# Side-chain changes in a minibinder against UPF0301 protein DRM94_15040

The target is UPF0301 protein DRM94_15040, from Gammaproteobacteria.

Target sequence: MQTLQNHFLLAMPSLTDAYFQRSLVYLCEHNSEGAMGLVVNIPVDMTLDNMLAKLKLSPPDTTEMKQPVLQGGPVHADRGFVLHSFRPGFNSTLQVSDEMMVTTSKDILETLGTDDAPSHWLVALGYAGWSAGQLEQELADGSWLVIPPNPKLVFDTPIHQRWQQAAASIGVNPLHLSSQVGHS

Starting binder sequence: SDKNNWFARHLRRLLKRFLGKLDGYEDLEDDEVVERVVEKMRKGGAFLSDEDIEILKEGYREYRAQ

All structures and binding effects described here are predicted by computation rather than measured in a laboratory.

## p.Arg17Lys

Replacing Arg17 with lysine in the binder's first helix strengthens the modelled interaction, and this variant becomes the running best. Arginine only grazes the target's Asn91 and Thr93, whereas lysine donates a hydrogen bond to the Asn91 backbone. Both are positive, so the benefit probably comes from how the shorter side chain places its charged tip. It comes despite the loss of binder His10's hydrogen bond to target Ser92.

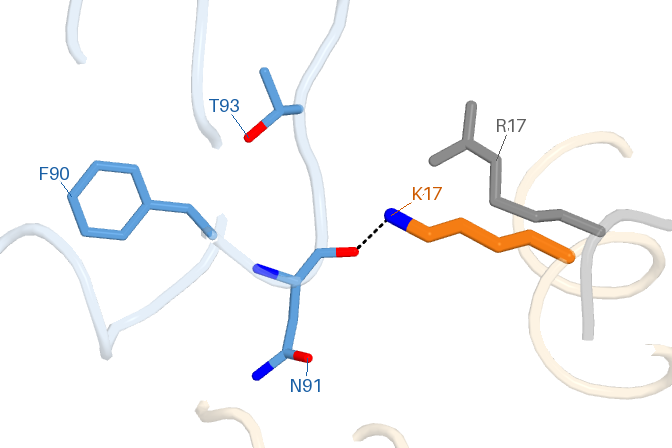
The p.Arg17Lys change, with the old side chain in gray, the new one in orange, and target Phe90, Asn91 and Thr93 in blue. Here and below, any dashes link polar atoms that lie close in one sampled model; the text goes by what most predictions agree on, which may be fewer bonds.

## p.Phe7Trp

With tryptophan for Phe7 in the first helix, the design is more likely to bind, by the model, and the change is carried forward. Phenylalanine rests against target His76, Arg79, Phe81 and Tyr127, with a backbone hydrogen bond to Tyr127. Tryptophan keeps all of this and also reaches target Thr104, so its larger ring seems to fill the site better. Nearby, binder Trp6 gains packing against target Glu29 and Phe81, and binder Arg9 forms a salt bridge with Glu29.

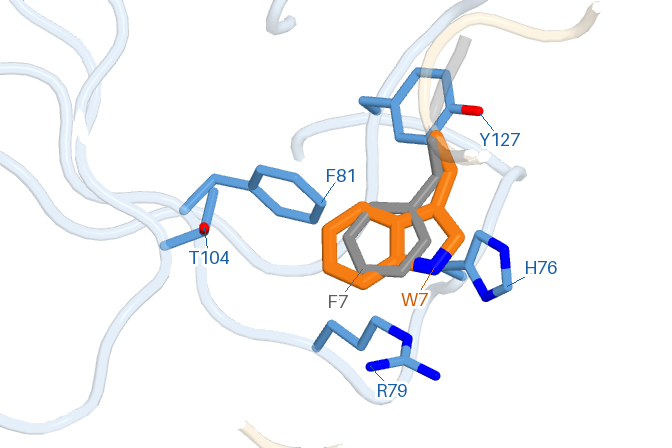
The p.Phe7Trp change among target His76, Arg79, Phe81, Thr104 and Tyr127.

## p.Arg9Tyr

Tyrosine in place of the first helix's Arg9 weakens the modelled interaction, so arginine stays. Its positive group pairs with target Glu29 and Glu33, while the neutral ring merely brushes target Glu29 and Asn31. Binder Trp6 also loses its packing against Glu29. This acidic patch appears to need an opposite charge.

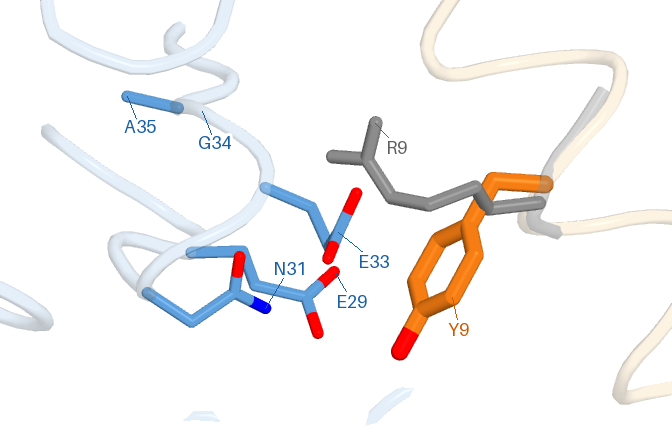
The p.Arg9Tyr change beside target Glu29, Asn31, Glu33, Gly34 and Ala35.

## p.Arg13Tyr

One helical turn along, changing Arg13 to tyrosine makes binding less likely in the model, and the change is dropped. A salt bridge to target Glu29 gives way to a glancing contact with target Thr93. Lost charge pairing is again the likely cost.

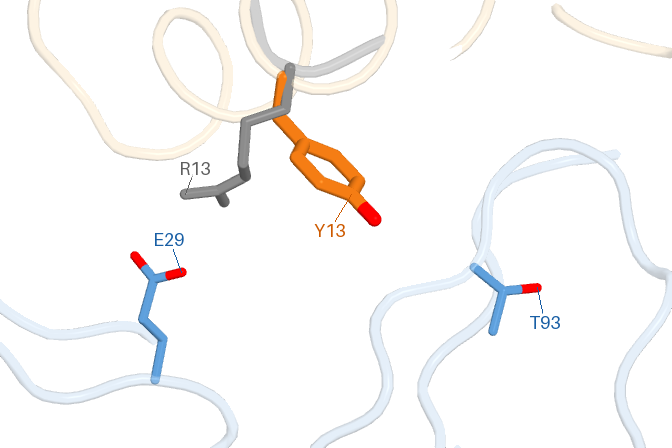
The p.Arg13Tyr change with target Glu29 and Thr93.

## p.Phe18Leu

When Phe18 in the first helix becomes leucine, the modelled interaction is weaker than the running best's. Phenylalanine hardly reaches target Asn91, and leucine has no lasting target contact, so the effect is probably indirect. Binder Arg9 loses its bridge to target Glu29 and binder Lys17 its bond to target Asn91, although binder His10 regains its bond to target Ser92.

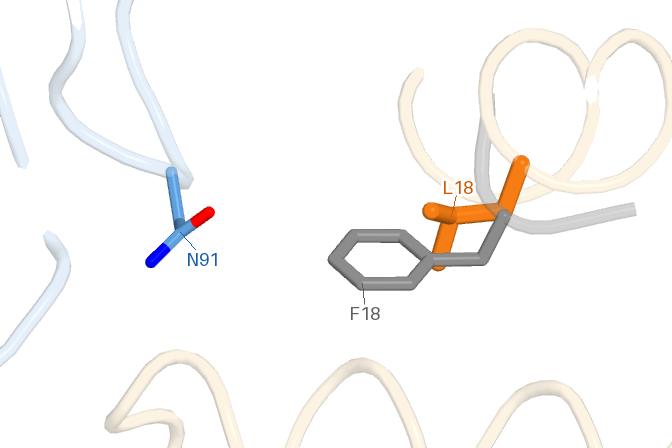
The p.Phe18Leu change near target Asn91.

## p.Gly44Thr

Threonine at Gly44, at the end of the binder's second helix, lowers the predicted likelihood of binding and is not kept. Glycine's backbone hydrogen-bonds to target Asn91. Threonine instead leans on Asn91 and makes backbone bonds with target Lys106 and Asp107, while binder Phe47 loses its packing against target Leu55 and Lys106. The branched side chain may shift the adjoining loop at a cost the new bonds do not repay.

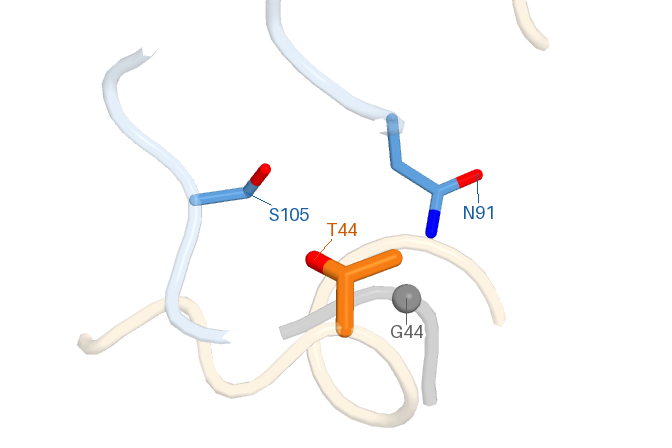
The p.Gly44Thr change with target Asn91 and Ser105.

## p.Phe47Leu

Swapping Phe47 for leucine, in the loop after the second helix, leaves the modelled interaction about the same, so the running best stands. Leucine retains the backbone hydrogen bond to target Arg79 and the packing against target Lys106. It gives up target Leu55, which suggests that this contact contributes little.

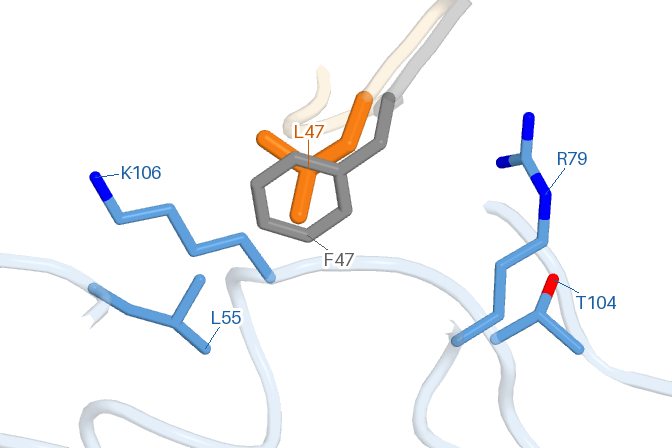
The p.Phe47Leu change among target Leu55, Arg79, Thr104 and Lys106.

## p.Phe18Val

With valine replacing binder Phe18, the model finds binding about as likely as before, and phenylalanine stays. Like leucine, valine loses the faint contact with target Asn91, along with binder Lys17's bond to that residue. Those losses alone therefore cannot explain leucine's result. The difference may be that valine preserves the bridge from binder Arg9 to target Glu29.

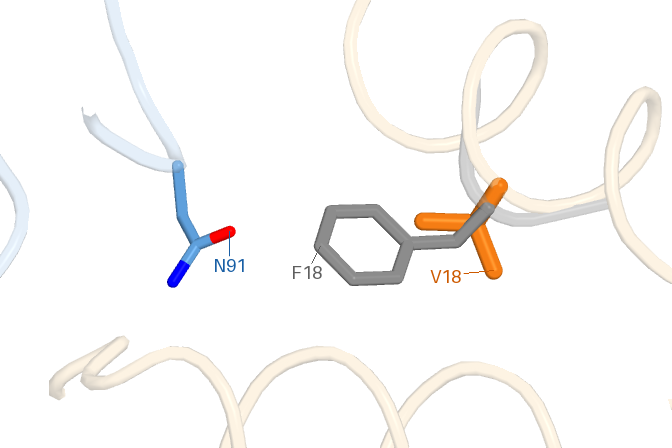
The p.Phe18Val change near target Asn91.

## p.Trp6Tyr

Changing Trp6 to tyrosine in the first helix makes the modelled interaction much weaker, so tryptophan is retained. Both rings lie against target Glu29, Met36 and Tyr127, but only tryptophan extends to target Phe81. Binder Trp7 also loses contact with target Thr104. The neighboring tryptophans seem to fit as a unit that a smaller ring disturbs.

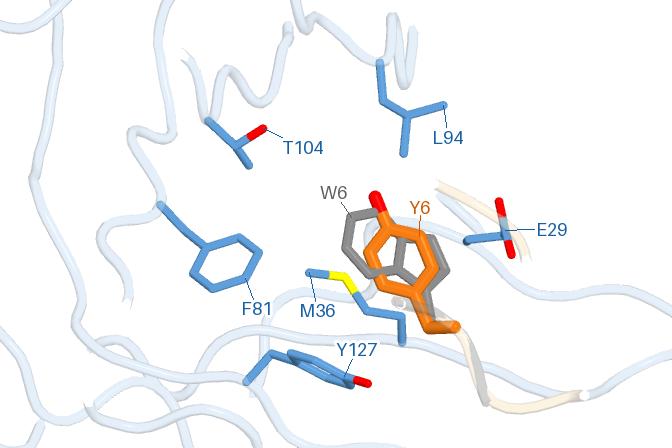
The p.Trp6Tyr change among target Glu29, Met36, Phe81, Leu94, Thr104 and Tyr127.

## p.Arg13Asn

Asparagine at binder position 13 gives a weaker modelled interaction than the running best's arginine. Short and neutral, it loses the salt bridge to target Glu29 and finds no stable partner. Binder His10 regains its bond to target Ser92, evidently without compensating. Together with tyrosine's result, this points to a need for arginine's charge and reach.

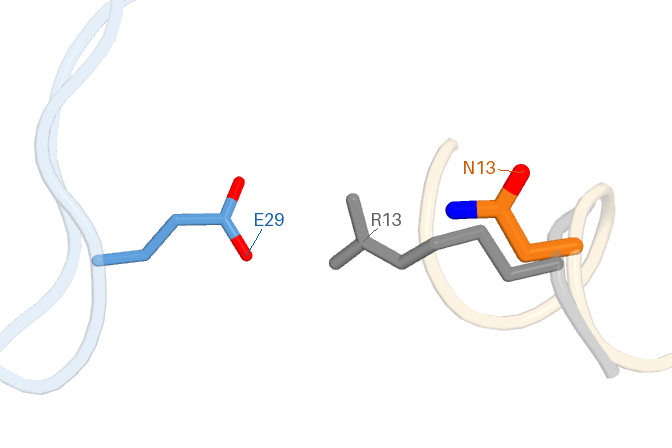
The p.Arg13Asn change with target Glu29.

## p.Met41Phe

The variant with phenylalanine for Met41, in the second helix, is less likely to bind, by the model, and is set aside. Neither residue holds a contact with the target, so direct contacts do not explain this. Binder Lys17 and Gly44 both lose their bonds to target Asn91, and binder Phe47 leaves target Leu55. The rigid ring may disturb the binder's own packing.

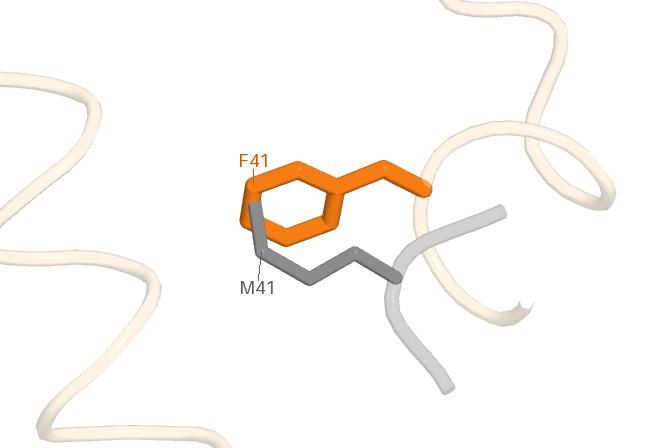
The p.Met41Phe change, with no target residue close enough to draw.

## p.Leu14Phe

Putting phenylalanine at Leu14 in the first helix weakens the modelled interaction sharply, and leucine stays. Leucine sits against target Ser92, whereas the ring only skims target Asn91. Binder Lys17 loses its bond to Asn91, and binder Phe47 comes away from target Leu55 and Lys106. Although binder His10 regains its bond to Ser92, the ring is probably too bulky for the surfaces to meet as before.

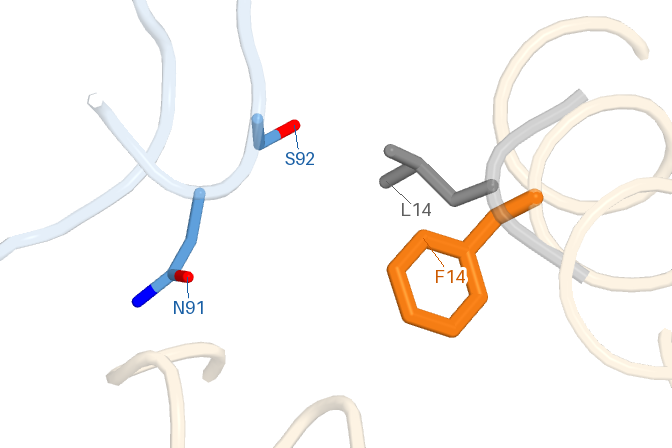
The p.Leu14Phe change beside target Asn91 and Ser92.

## p.Leu14Lys

Lysine in place of binder Leu14 reduces the predicted chance of binding and is not adopted. It trades packing against target Ser92 for a hydrogen bond, and binder Phe47 picks up target Leu109. However, target Glu29 loses its packing with binder Trp6 and its bridge with binder Arg9, and binder His10 loses a bond to target Thr104. Both replacements suggest that a medium-sized nonpolar side chain seats this helix better.

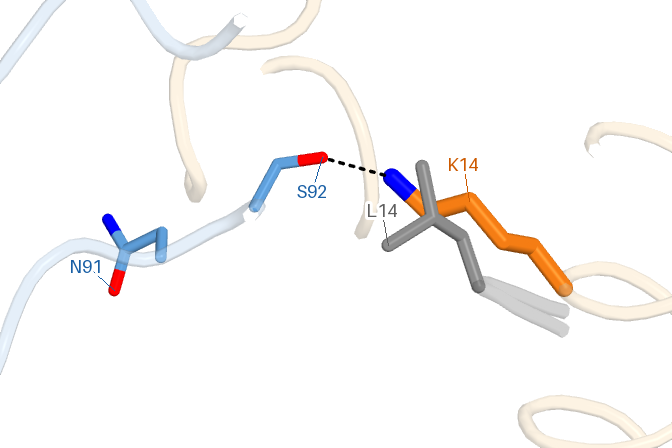
The p.Leu14Lys change beside target Asn91 and Ser92.

## p.Gly44Asn

When binder Gly44 becomes asparagine, the modelled interaction gets weaker, so glycine remains. Asparagine keeps the backbone bond to target Asn91 and adds packing and a side-chain hydrogen bond there, so the contacts do not account for the result. Glycine can adopt backbone angles that strain other residues, which could explain its advantage over both asparagine and threonine at this helix end.

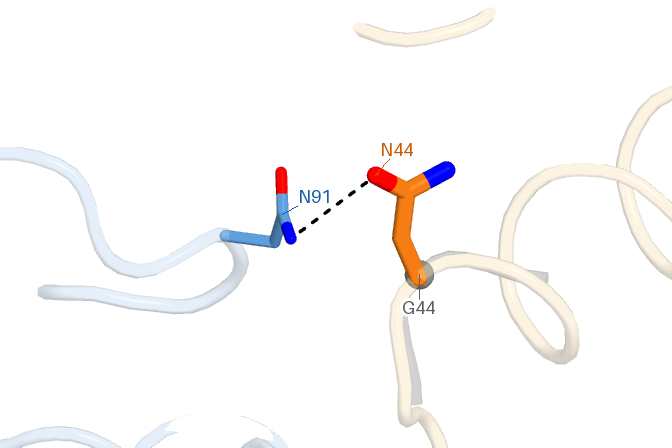
The p.Gly44Asn change with target Asn91.

## p.Asp52Trp

Tryptophan for Asp52, in the binder's third helix, makes binding far less likely in the model, and the change is discarded. Aspartate forms a salt bridge with target Arg79, which a bulky neutral ring cannot supply. The variant cannot be placed reliably on the target, so its contacts are unknown and the lost bridge is only a plausible cause.

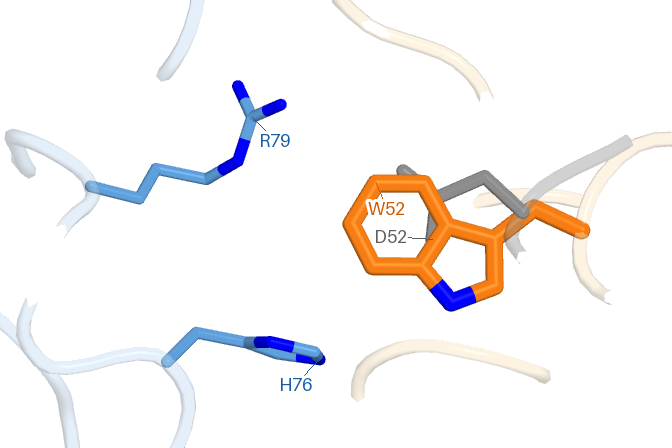
The p.Asp52Trp change with target His76 and Arg79.

## p.Phe47Glu

Glutamate at the binder's loop residue Phe47 yields a stronger modelled interaction and joins the running best. The backbone bond to target Arg79 persists, while packing against target Leu55 and Lys106 is replaced by a salt bridge to Lys106. Binder His10 also gains packing against target Thr104. Since leucine makes little difference here, the gain likely comes from bringing negative charge to a basic patch.

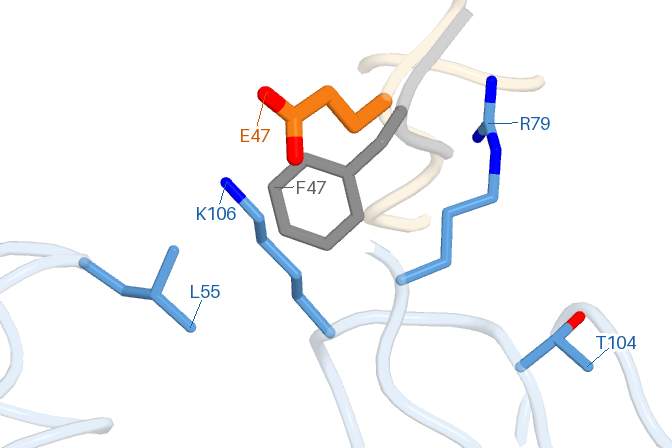
The p.Phe47Glu change among target Leu55, Arg79, Thr104 and Lys106.

## p.Ala46Val

Changing Ala46 to valine in the same loop makes the design more likely to bind, by the model, and the change is kept. Alanine has no persistent target contact, and valine lightly meets target Ser92 and Ser105. Binder His10 recovers its bond to Ser92 but loses its packing against target Thr104. Valine may fill a small gap or steady the loop, though such faint contacts leave the reason uncertain.

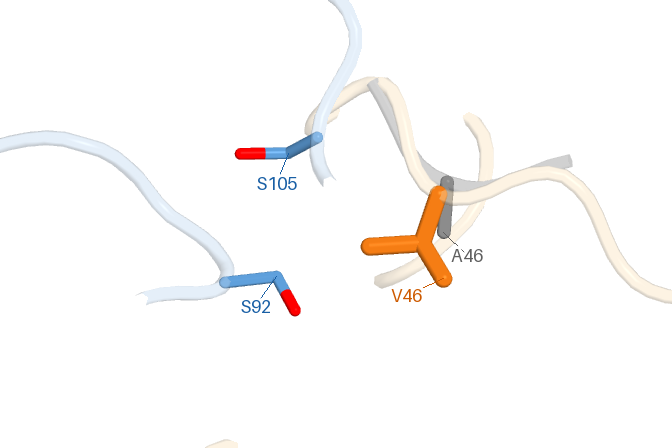
The p.Ala46Val change near target Ser92 and Ser105.

## p.Phe7Trp + p.Arg17Lys + p.Ala46Val + p.Phe47Glu

The best design overall combines these four changes. Its modelled interaction is far stronger than the starting binder's, and its interface is predicted with confidence.

Final binder sequence: SDKNNWWARHLRRLLKKFLGKLDGYEDLEDDEVVERVVEKMRKGGVELSDEDIEILKEGYREYRAQ

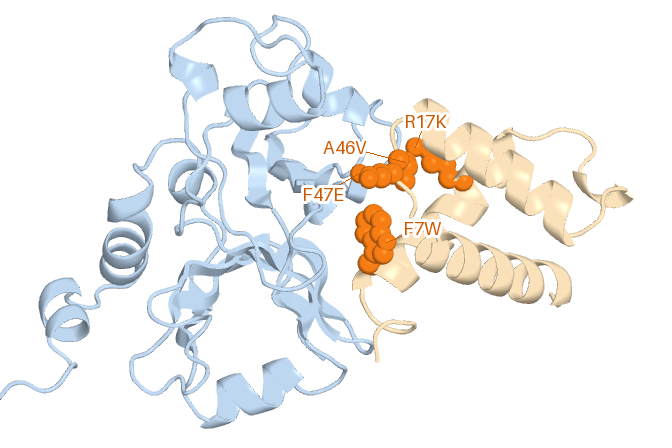
The whole final complex, with the target in pale blue, the binder in pale orange, and the side chains that differ from the start as orange spheres.

## What this target wants from a binder

On the binder's first helix, the predictions favor tryptophans at positions 6 and 7, covering the target surface around Phe81 and Tyr127. They favor arginines at 9 and 13 facing target Glu29, with Arg9 also reaching target Glu33. Further support comes from binder His10 bonding to target Ser92 and Thr104, binder Leu14 resting on Ser92, and binder Lys17 bonding to the backbone of target Asn91.

Around the binder's loop, the predictions favor glycine at 44, valine at 46 and acidic residues at 47 and 52. The backbones of binder Gly44, Gly45 and Glu47 bond to target Asn91, Lys106 and Arg79, respectively, and binder Asp52 pairs with Arg79. The bridge from binder Glu47 to target Lys106 is less certain, since it is not among the final model's main contacts.

The predictions argue against a smaller ring at binder position 6, neutral residues at 9, 13 or 52, added bulk or charge at 14, and a side chain at 44. Positions with little or no target contact also need care, as leucine at 18 and phenylalanine at 41 both weaken the modelled interaction.